# Antibody Fv designs against a glutathione S-transferase domain

The target is the N-terminal domain of a glutathione S-transferase from Coriobacteriales.

Target sequence: MANFDDLKLYVLPGCPFCAKVDAFLDEHDIQIEHLDVTQGTNGDDLVRIGGKRQCPCLLIDGKPMYESGDIIDYLAGRIGADAPKHEGGGACHFVPGGGHVCD

Starting Fv, numbered sequentially along each chain: VH: EVQLVESGGGLVQPGGSLRLSCAASGFTFSSHGMSWVRQAPGKGLEWVANINKDGSEKYYLDSLKGRFTISRDNAKNSLYLQMNSLRAEDTAVYYCARGRRRLPGVLIPWGQGTLVTVSS VL: DIQMTQSPSSLSASVGDRVTITCRASQGIFFYLAWYQQKPGKAPKLLLYAAMFLQSGVPSRFSGSGSGTDFTLTISSLQPEDFATYYCQQYKSAPWTFGQGTKVEIK

Backbone model:
Amino acid sequence: MANFDDLKLYVLPGCPFCAKVDAFLDEHDIQIEHLDVTQGTNGDDLVRIGGKRQCPCLLIDGKPMYESGDIIDYLAGRIGADAPKHEGGGACHFVPGGGHVCD
Amino acid sequence: EVQLVESGGGLVQPGGSLRLSCAASGFTFSSHGMSWVRQAPGKGLEWVANINKDGSEKYYLDSLKGRFTISRDNAKNSLYLQMNSLRAEDTAVYYCARGRRRLPGVLIPWGQGTLVTVSS
Amino acid sequence: DIQMTQSPSSLSASVGDRVTITCRASQGIFFYLAWYQQKPGKAPKLLLYAAMFLQSGVPSRFSGSGSGTDFTLTISSLQPEDFATYYCQQYKSAPWTFGQGTKVEIK
Repeated sequence: MANFDDLKLYVLPGCPFCAKVDAFLDEHDIQIEHLDVTQGTNGDDLVRIGGKRQCPCLLIDGKPMYESGDIIDYLAGRIGADAPKHEGGGACHFVPGGGHVCD
Repeated sequence: EVQLVESGGGLVQPGGSLRLSCAASGFTFSSHGMSWVRQAPGKGLEWVANINKDGSEKYYLDSLKGRFTISRDNAKNSLYLQMNSLRAEDTAVYYCARGRRRLPGVLIPWGQGTLVTVSS
Repeated sequence: DIQMTQSPSSLSASVGDRVTITCRASQGIFFYLAWYQQKPGKAPKLLLYAAMFLQSGVPSRFSGSGSGTDFTLTISSLQPEDFATYYCQQYKSAPWTFGQGTKVEIK
């Protein structure tokens, strides 16, 4: 099993684009720490690190990568797999206090 | 190569009991939640129960609580459904289905099913 | 419990037709919706998850849309192998209920 301890994924529950990344992770047996932006300080931490209230976001050694399509392309390249065909990336945007909008 | 194989179905009288098994192979069984889903002859799909990856949380269709018990043995890569006090309406094909790791209600794959017939 | 209602219960269509199946949830389920295909005598097969995304290996003629309570499965050009019954399923909260199914028959 390859080591992915350098990777952390910020997610919003119910976000379909987060689910698309999670489906890729499951299909390729990739284990990555998940950080739920509705819990603790995770949402605020994401804004501080990445500048956007937006999920999914992959941290690569602490450096942010937004957009599900770009995240999947990165992960596919990392494991030597072909990237799945996608009609671009997508995201959900969340607000303090719990509201959210998805593309 | 992921496989789920159900067994333990058969003919049973009302009030009887049956234990279904599901043998899993081709994946890390202890990383996935598992579900039982049933389908009465000529009818639609009905979710029966779910168990999370370590067995610490179990969920049931309300009408089946107290009669059916879901369990798992991660050392044996096996899922179980203990069915007690069986009734004619429990007659169905019972499917074992694997939940996606972070989307446990998304079921892939399904086994071939095992038929339970509850009849006098 | 969240009830899922599919429409229509059955339909007949010709090869090449565009087929639309709808699914309505009794409560908001955001994007927590999956679609399954079941052929006679076989186990169900996952088609879509998160309302809109194709499972790997599913032909691109299948698509899904919707959020909240109203969802649609579309087959853009029906093929002979698409003769099957289709189920929606919510997975927002247990019990993870299914719609009653839509049987698609090819003329």

All structures and changes in binding described here are predicted, not measured.

## Design 1: VH R100S, VL F30L and Y49A

This design changes VH R to S at position 100, VL F to L at position 30 and VL Y to A at position 49, and is predicted to perform far worse than the start. Originally, VH R100 forms salt bridges with target D26 and E27, VL F30 rests on target G14, H100 and C102, and VL Y49 covers target A19, K20 and A23. Smaller side chains plausibly give up that support, but the variant has no reliable pose to check.

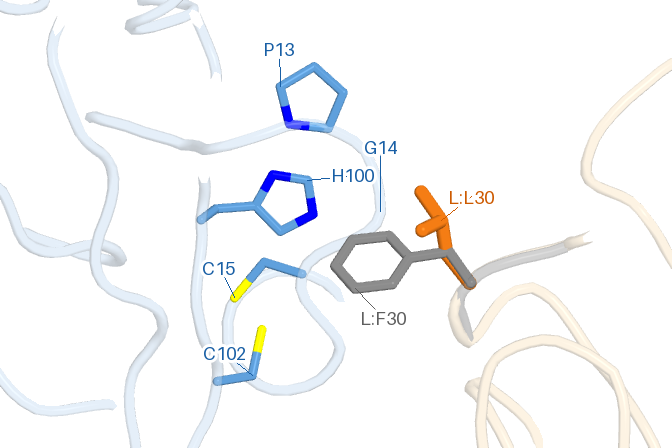
VL F to L at position 30, overlaid on the starting pose, with the old side chain gray, the new one orange and target P13, G14, C15, H100 and C102 blue. Each close-up shows one of several predicted models, with close polar atoms joined by dashes; the text counts only contacts that most of the models share.

## Design 2: VH S31H, R102Y and I108Y

With VH S to H at position 31, R to Y at position 102 and I to Y at position 108, predicted binding rises. VH H31 gains a hydrogen bond to target D29, where serine had no steady contact. VH Y102 keeps arginine's packing on target D22 and H34, adds L25, and hydrogen bonds to the I32 backbone instead of H34. A ring tipped with a hydroxyl seems to suit this partly nonpolar patch, though no mutation is isolated. VH Y108 makes no lasting contact, and VH R101 loses its salt bridge to target D26. All three mutations carry forward.

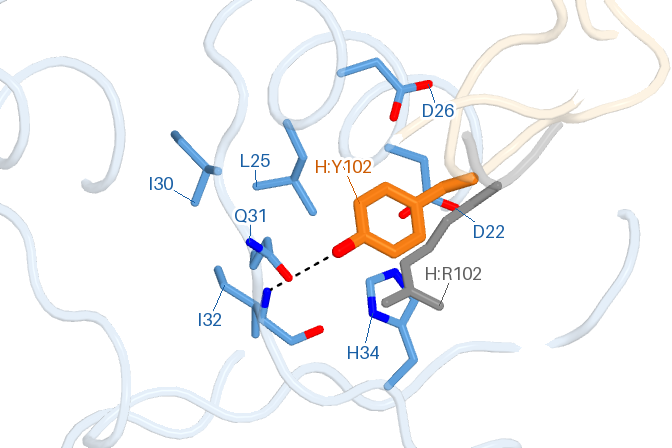
VH R to Y at position 102, with target D22, L25, I32 and H34.

## Design 3: VH Y102W, VL F31V and Y32I

Per the model, combining VH Y to W at position 102, VL F to V at position 31 and VL Y to I at position 32 impairs recognition relative to design 2. Tryptophan preserves the packing but loses the hydrogen bond to the target I32 backbone. VL V31 lets go of target C102, while VL I32 loses target P13 and the bond to the G14 backbone. Nonpolar bulk may be a poor substitute for tyrosines that bond to exposed backbone.

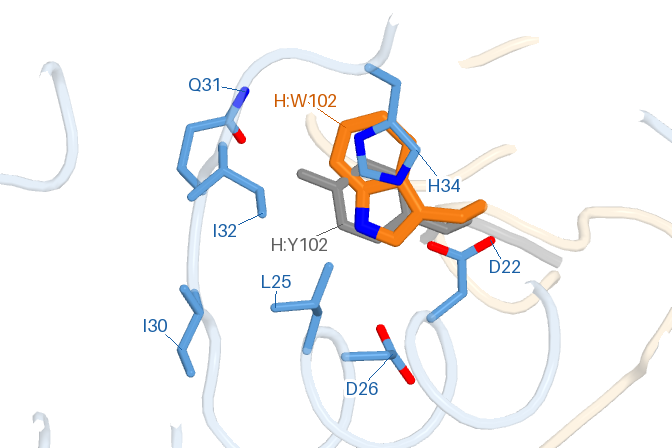
VH Y to W at position 102, with target D22, L25, I32 and H34.

## Design 4: VH R101Y and L103V, VL Y49I

The variant with VH R to Y at position 101, VH L to V at position 103 and VL Y to I at position 49 is expected to perform far worse than the best design so far. VH Y101 retains target Q31 but loses the D29 salt bridge. VH V103 no longer packs against target A19 and D22, and VL I49 only grazes target A19 and A23, losing K20. The shorter, branched side chains appear unable to reach the target helix well.

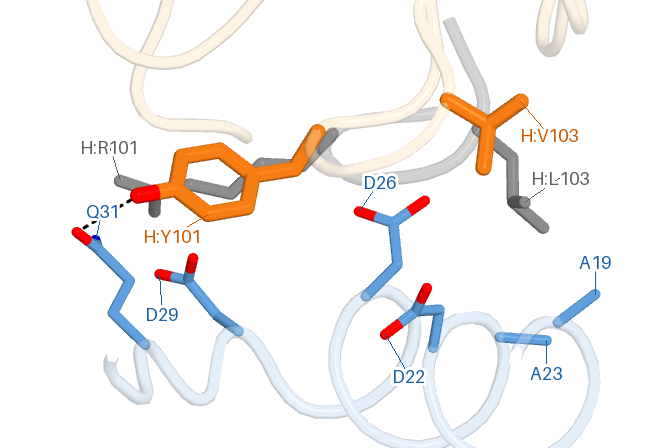
VH R to Y at position 101 and L to V at position 103, with target A19, D22, D29 and Q31.

## Design 5: VH R101P and Y102A, VL F31K

With VH R to P at position 101, VH Y to A at position 102 and VL F to K at position 31, modelled binding falls sharply. The replaced VH side chains engaged the target from D22 to H34, and VL F31 lay against target P16 and C102. No dependable pose emerges, so weakening of both patches is only an inference.

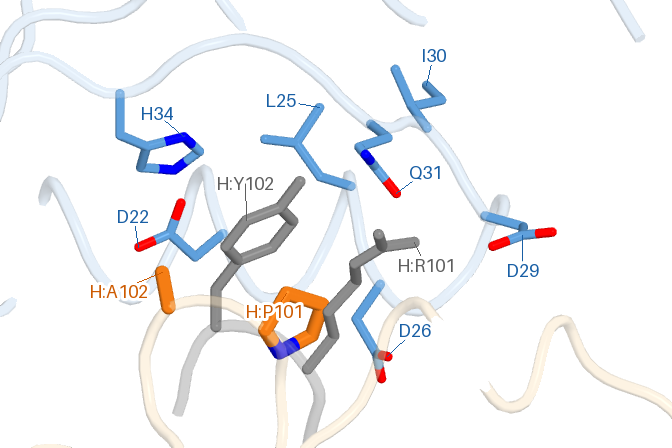
VH Y to A at position 102 and R to P at position 101, with target D22, L25, D29, Q31 and H34.

## Design 6: VL Y91H

Per the model, VL Y to H at position 91 impairs recognition. Neither residue steadily touches the target, yet VL F30 loses target C102 and VL Y49 loses target A19. The tyrosine may support neighboring binder residues, but direct contacts do not explain the result.

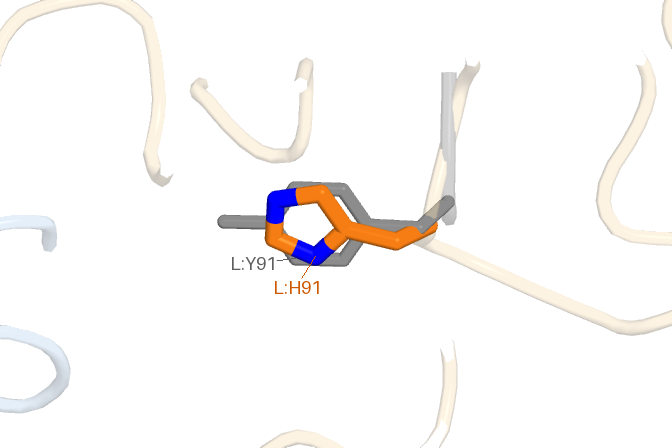
VL Y to H at position 91, with no target residue near enough to draw.

## Design 7: VH R100I

Against the target, the variant with VH R to I at position 100 is predicted to outperform the best design so far. In design 2, this arginine already lacks its original salt bridges and simply leans on target D26. Isoleucine keeps that packing, while VH R98 gains a salt bridge to the same aspartate. A more compact side chain may leave room for that pairing. The mutation carries forward.

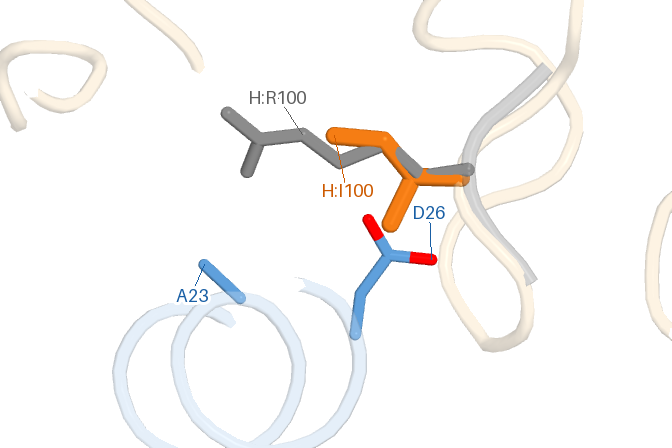
VH R to I at position 100, with target A23 and D26.

## Design 8: VH I100P

With VH I to P at position 100, computed binding stays about level. Proline still sits against target D26. VH Y102 gains packing and a backbone hydrogen bond there, and VH L103 reaches target A23. However, the VH R98 salt bridge disappears and VL F30 loses target G14 and C102. Gains and losses seem to cancel, and design 7 remains the best design so far.

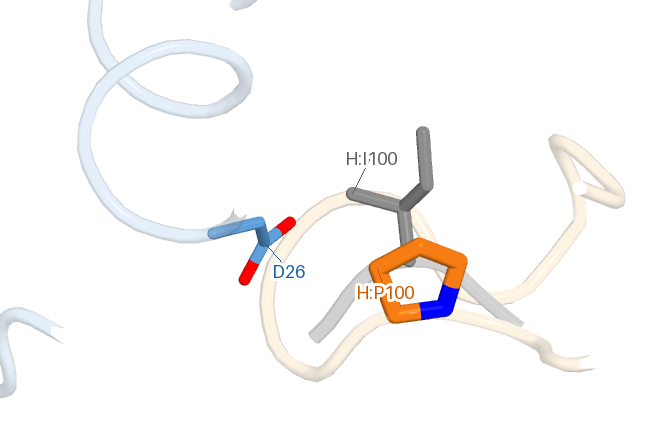
VH I to P at position 100, with target D26.

## Design 9: VH F27Y, K53D and I100P

Per the model, VH F to Y at position 27, K to D at position 53 and I to P at position 100 together enhance recognition. Target D26 again trades the VH R98 salt bridge for packing and a backbone hydrogen bond from VH Y102. Since proline alone is neutral, the gain likely involves one or both other mutations. Neither makes steady target contact, so the mechanism is unclear. All three carry forward.

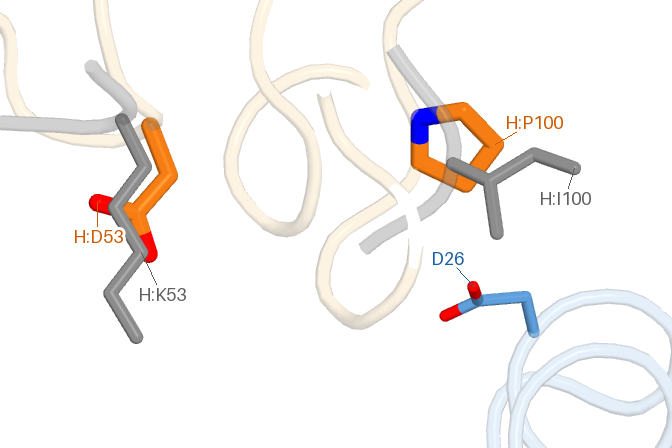
VH I to P at position 100 and K to D at position 53, with target D26.

## Design 10: VH Y102A, VL F31Q and M52I

The variant with VH Y to A at position 102, VL F to Q at position 31 and VL M to I at position 52 is predicted to fare far worse than design 9. Alanine removes a side chain that touched target D22, L25, D26, Q31, I32 and H34, and both VL mutations alter residues against target P16. Lost packing is a plausible cause, although the variant cannot be placed with confidence.

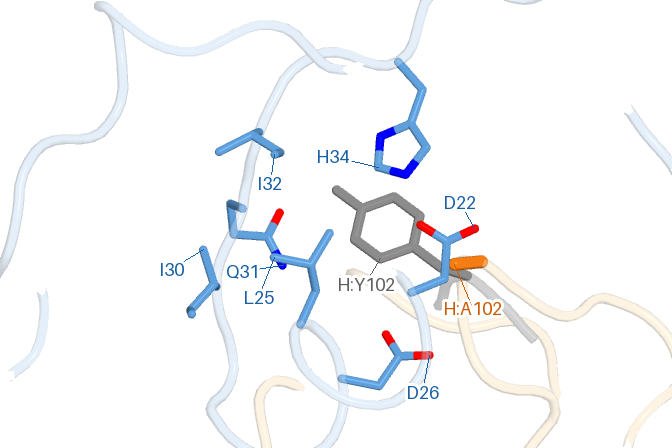
VH Y to A at position 102, with target D22, L25, D26, Q31, I32 and H34.

## Design 11: VH H31S and Y102S, VL Y91H

With VH H to S at position 31, VH Y to S at position 102 and VL Y to H at position 91, predicted binding drops steeply. VH S31 loses the hydrogen bonds to target D29 and Q31. VH S102 bonds to target D26 but gives up L25, Q31, I32 and H34, suggesting that a hydroxyl cannot stand in for the whole ring. The VL mutation, unfavorable alone, may add to the loss.

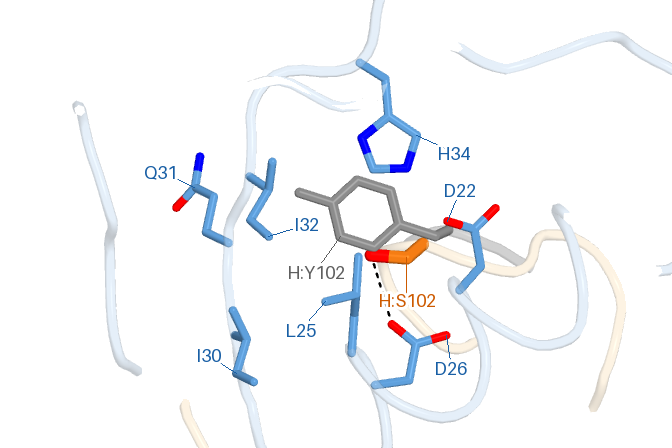
VH Y to S at position 102, with target D22, L25, D26, I32 and H34.

## Design 12: VH L103F

Per the model, VH L to F at position 103 weakens recognition. Leucine fits against target A19, D22 and A23, while its backbone bonds to D26. Phenylalanine loses target A19 and that bond, and the VH Y102 backbone also releases target D26. A new bond from VH Y108 to that aspartate apparently fails to compensate. The larger ring probably displaces the loop from the helix.

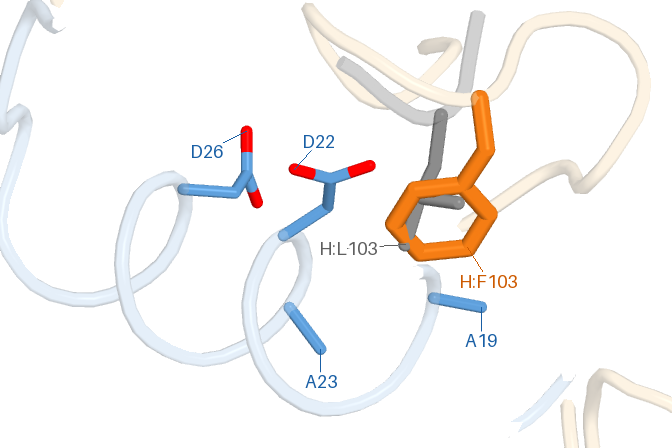
VH L to F at position 103, with target A19, D22, A23 and D26.

## Design 13: VH R101L and Y102V, VL S56A

The variant with VH R to L at position 101, VH Y to V at position 102 and VL S to A at position 56 is expected to fall far short of the best design so far. Both VH positions keep their backbone bonds to target D26, but their contacts with target L25, Q31, I32 and H34 vanish. VL S56 only brushed target E27, so the shortened VH side chains are the likelier cause.

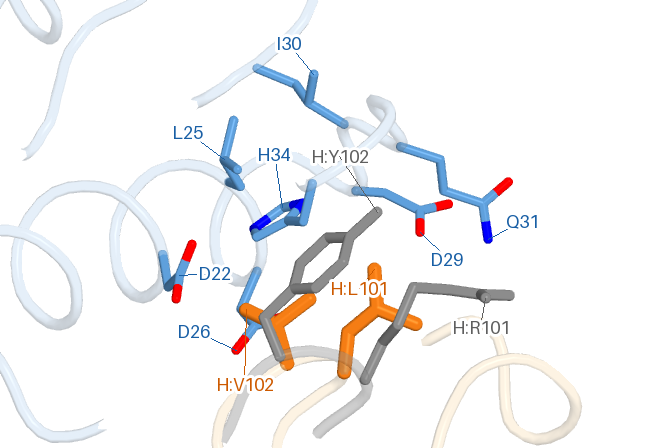
VH Y to V at position 102 and R to L at position 101, with target D22, L25, D26, Q31 and H34.

## Design 14: VH T28P and P100V, VL S56T

With VH T to P at position 28, VH P to V at position 100 and VL S to T at position 56, modelled binding holds roughly level. VH P28 loses threonine's hydrogen bond to target D29, and VH Y102 loses target D26 and Q31. Valine still packs against target D26, while new bonds join VH H32 to target D26 and VL T56 to target E27. The exchange appears balanced, and design 9 is retained.

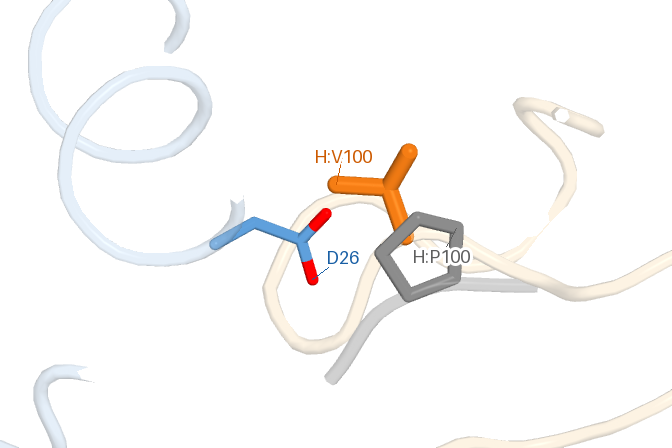
VH P to V at position 100, with target D26.

## Design 15: VH L103Y, VL Y49L and F53A

Per the model, VH L to Y at position 103, VL Y to L at position 49 and VL F to A at position 53 severely impair recognition. VH Y103 keeps only target D22, and the loop's hold on target D26 loosens, much as with phenylalanine. VL L49 loses target A23, and VL A53 loses target P16 and F17. Poorer coverage of the helix's nonpolar face probably contributes.

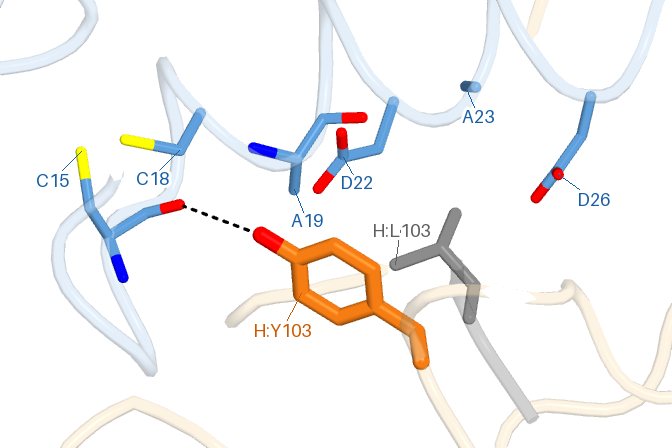
VH L to Y at position 103, with target A19, D22, A23 and D26.

## Design 16: VH D54G and Y102A, VL M52I

The variant with VH D to G at position 54, VH Y to A at position 102 and VL M to I at position 52 is predicted to perform far worse than the best design so far. VH position 54 has no stable contact either way, and VL I52 still meets target P16. VH A102 retains only target D22 and the backbone bond to D26, making the missing ring the leading suspect, though it is not tested alone.

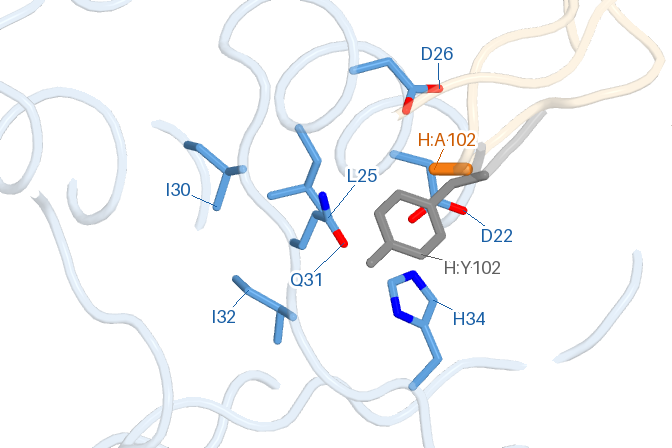
VH Y to A at position 102, with target D22, L25, D26, Q31, I32 and H34.

## The resulting Fv

Design 9 is the best overall, with a confidently modelled interface and far better predicted binding than the start. It carries VH Y27, H31, D53, P100, Y102 and Y108, with VL unchanged.

Final sequence: VH: EVQLVESGGGLVQPGGSLRLSCAASGYTFSHHGMSWVRQAPGKGLEWVANINDDGSEKYYLDSLKGRFTISRDNAKNSLYLQMNSLRAEDTAVYYCARGPRYLPGVLYPWGQGTLVTVSS VL: DIQMTQSPSSLSASVGDRVTITCRASQGIFFYLAWYQQKPGKAPKLLLYAAMFLQSGVPSRFSGSGSGTDFTLTISSLQPEDFATYYCQQYKSAPWTFGQGTKVEIK

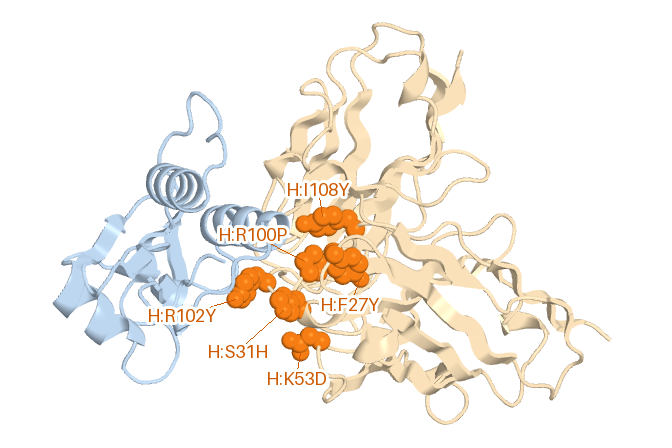
The whole final complex, with the target pale blue, the binder pale orange and side chains that differ from the start as orange spheres.

## What this target wants

The predictions favor a CDR-H3 whose backbone, at VH positions 101 to 103, hydrogen bonds to target D26. They favor tyrosine at VH 102, spanning target D22, L25 and H34 and bonding to the I32 backbone, and leucine at VH 103 against target A19 and A23. VH 100 suits a compact nonpolar residue such as isoleucine or proline. Polar VH T28, H31 and R101 cover the target loop at D29 and Q31.

In VL, the predictions favor keeping aromatic F30, F31, Y32, Y49 and F53, which cover the target from P13 to A23 and at H100, although these are only tested in combination. They argue against aromatics at VH 103, histidine at VL 91, and combinations that shrink VH Y102 or strip the VL rings.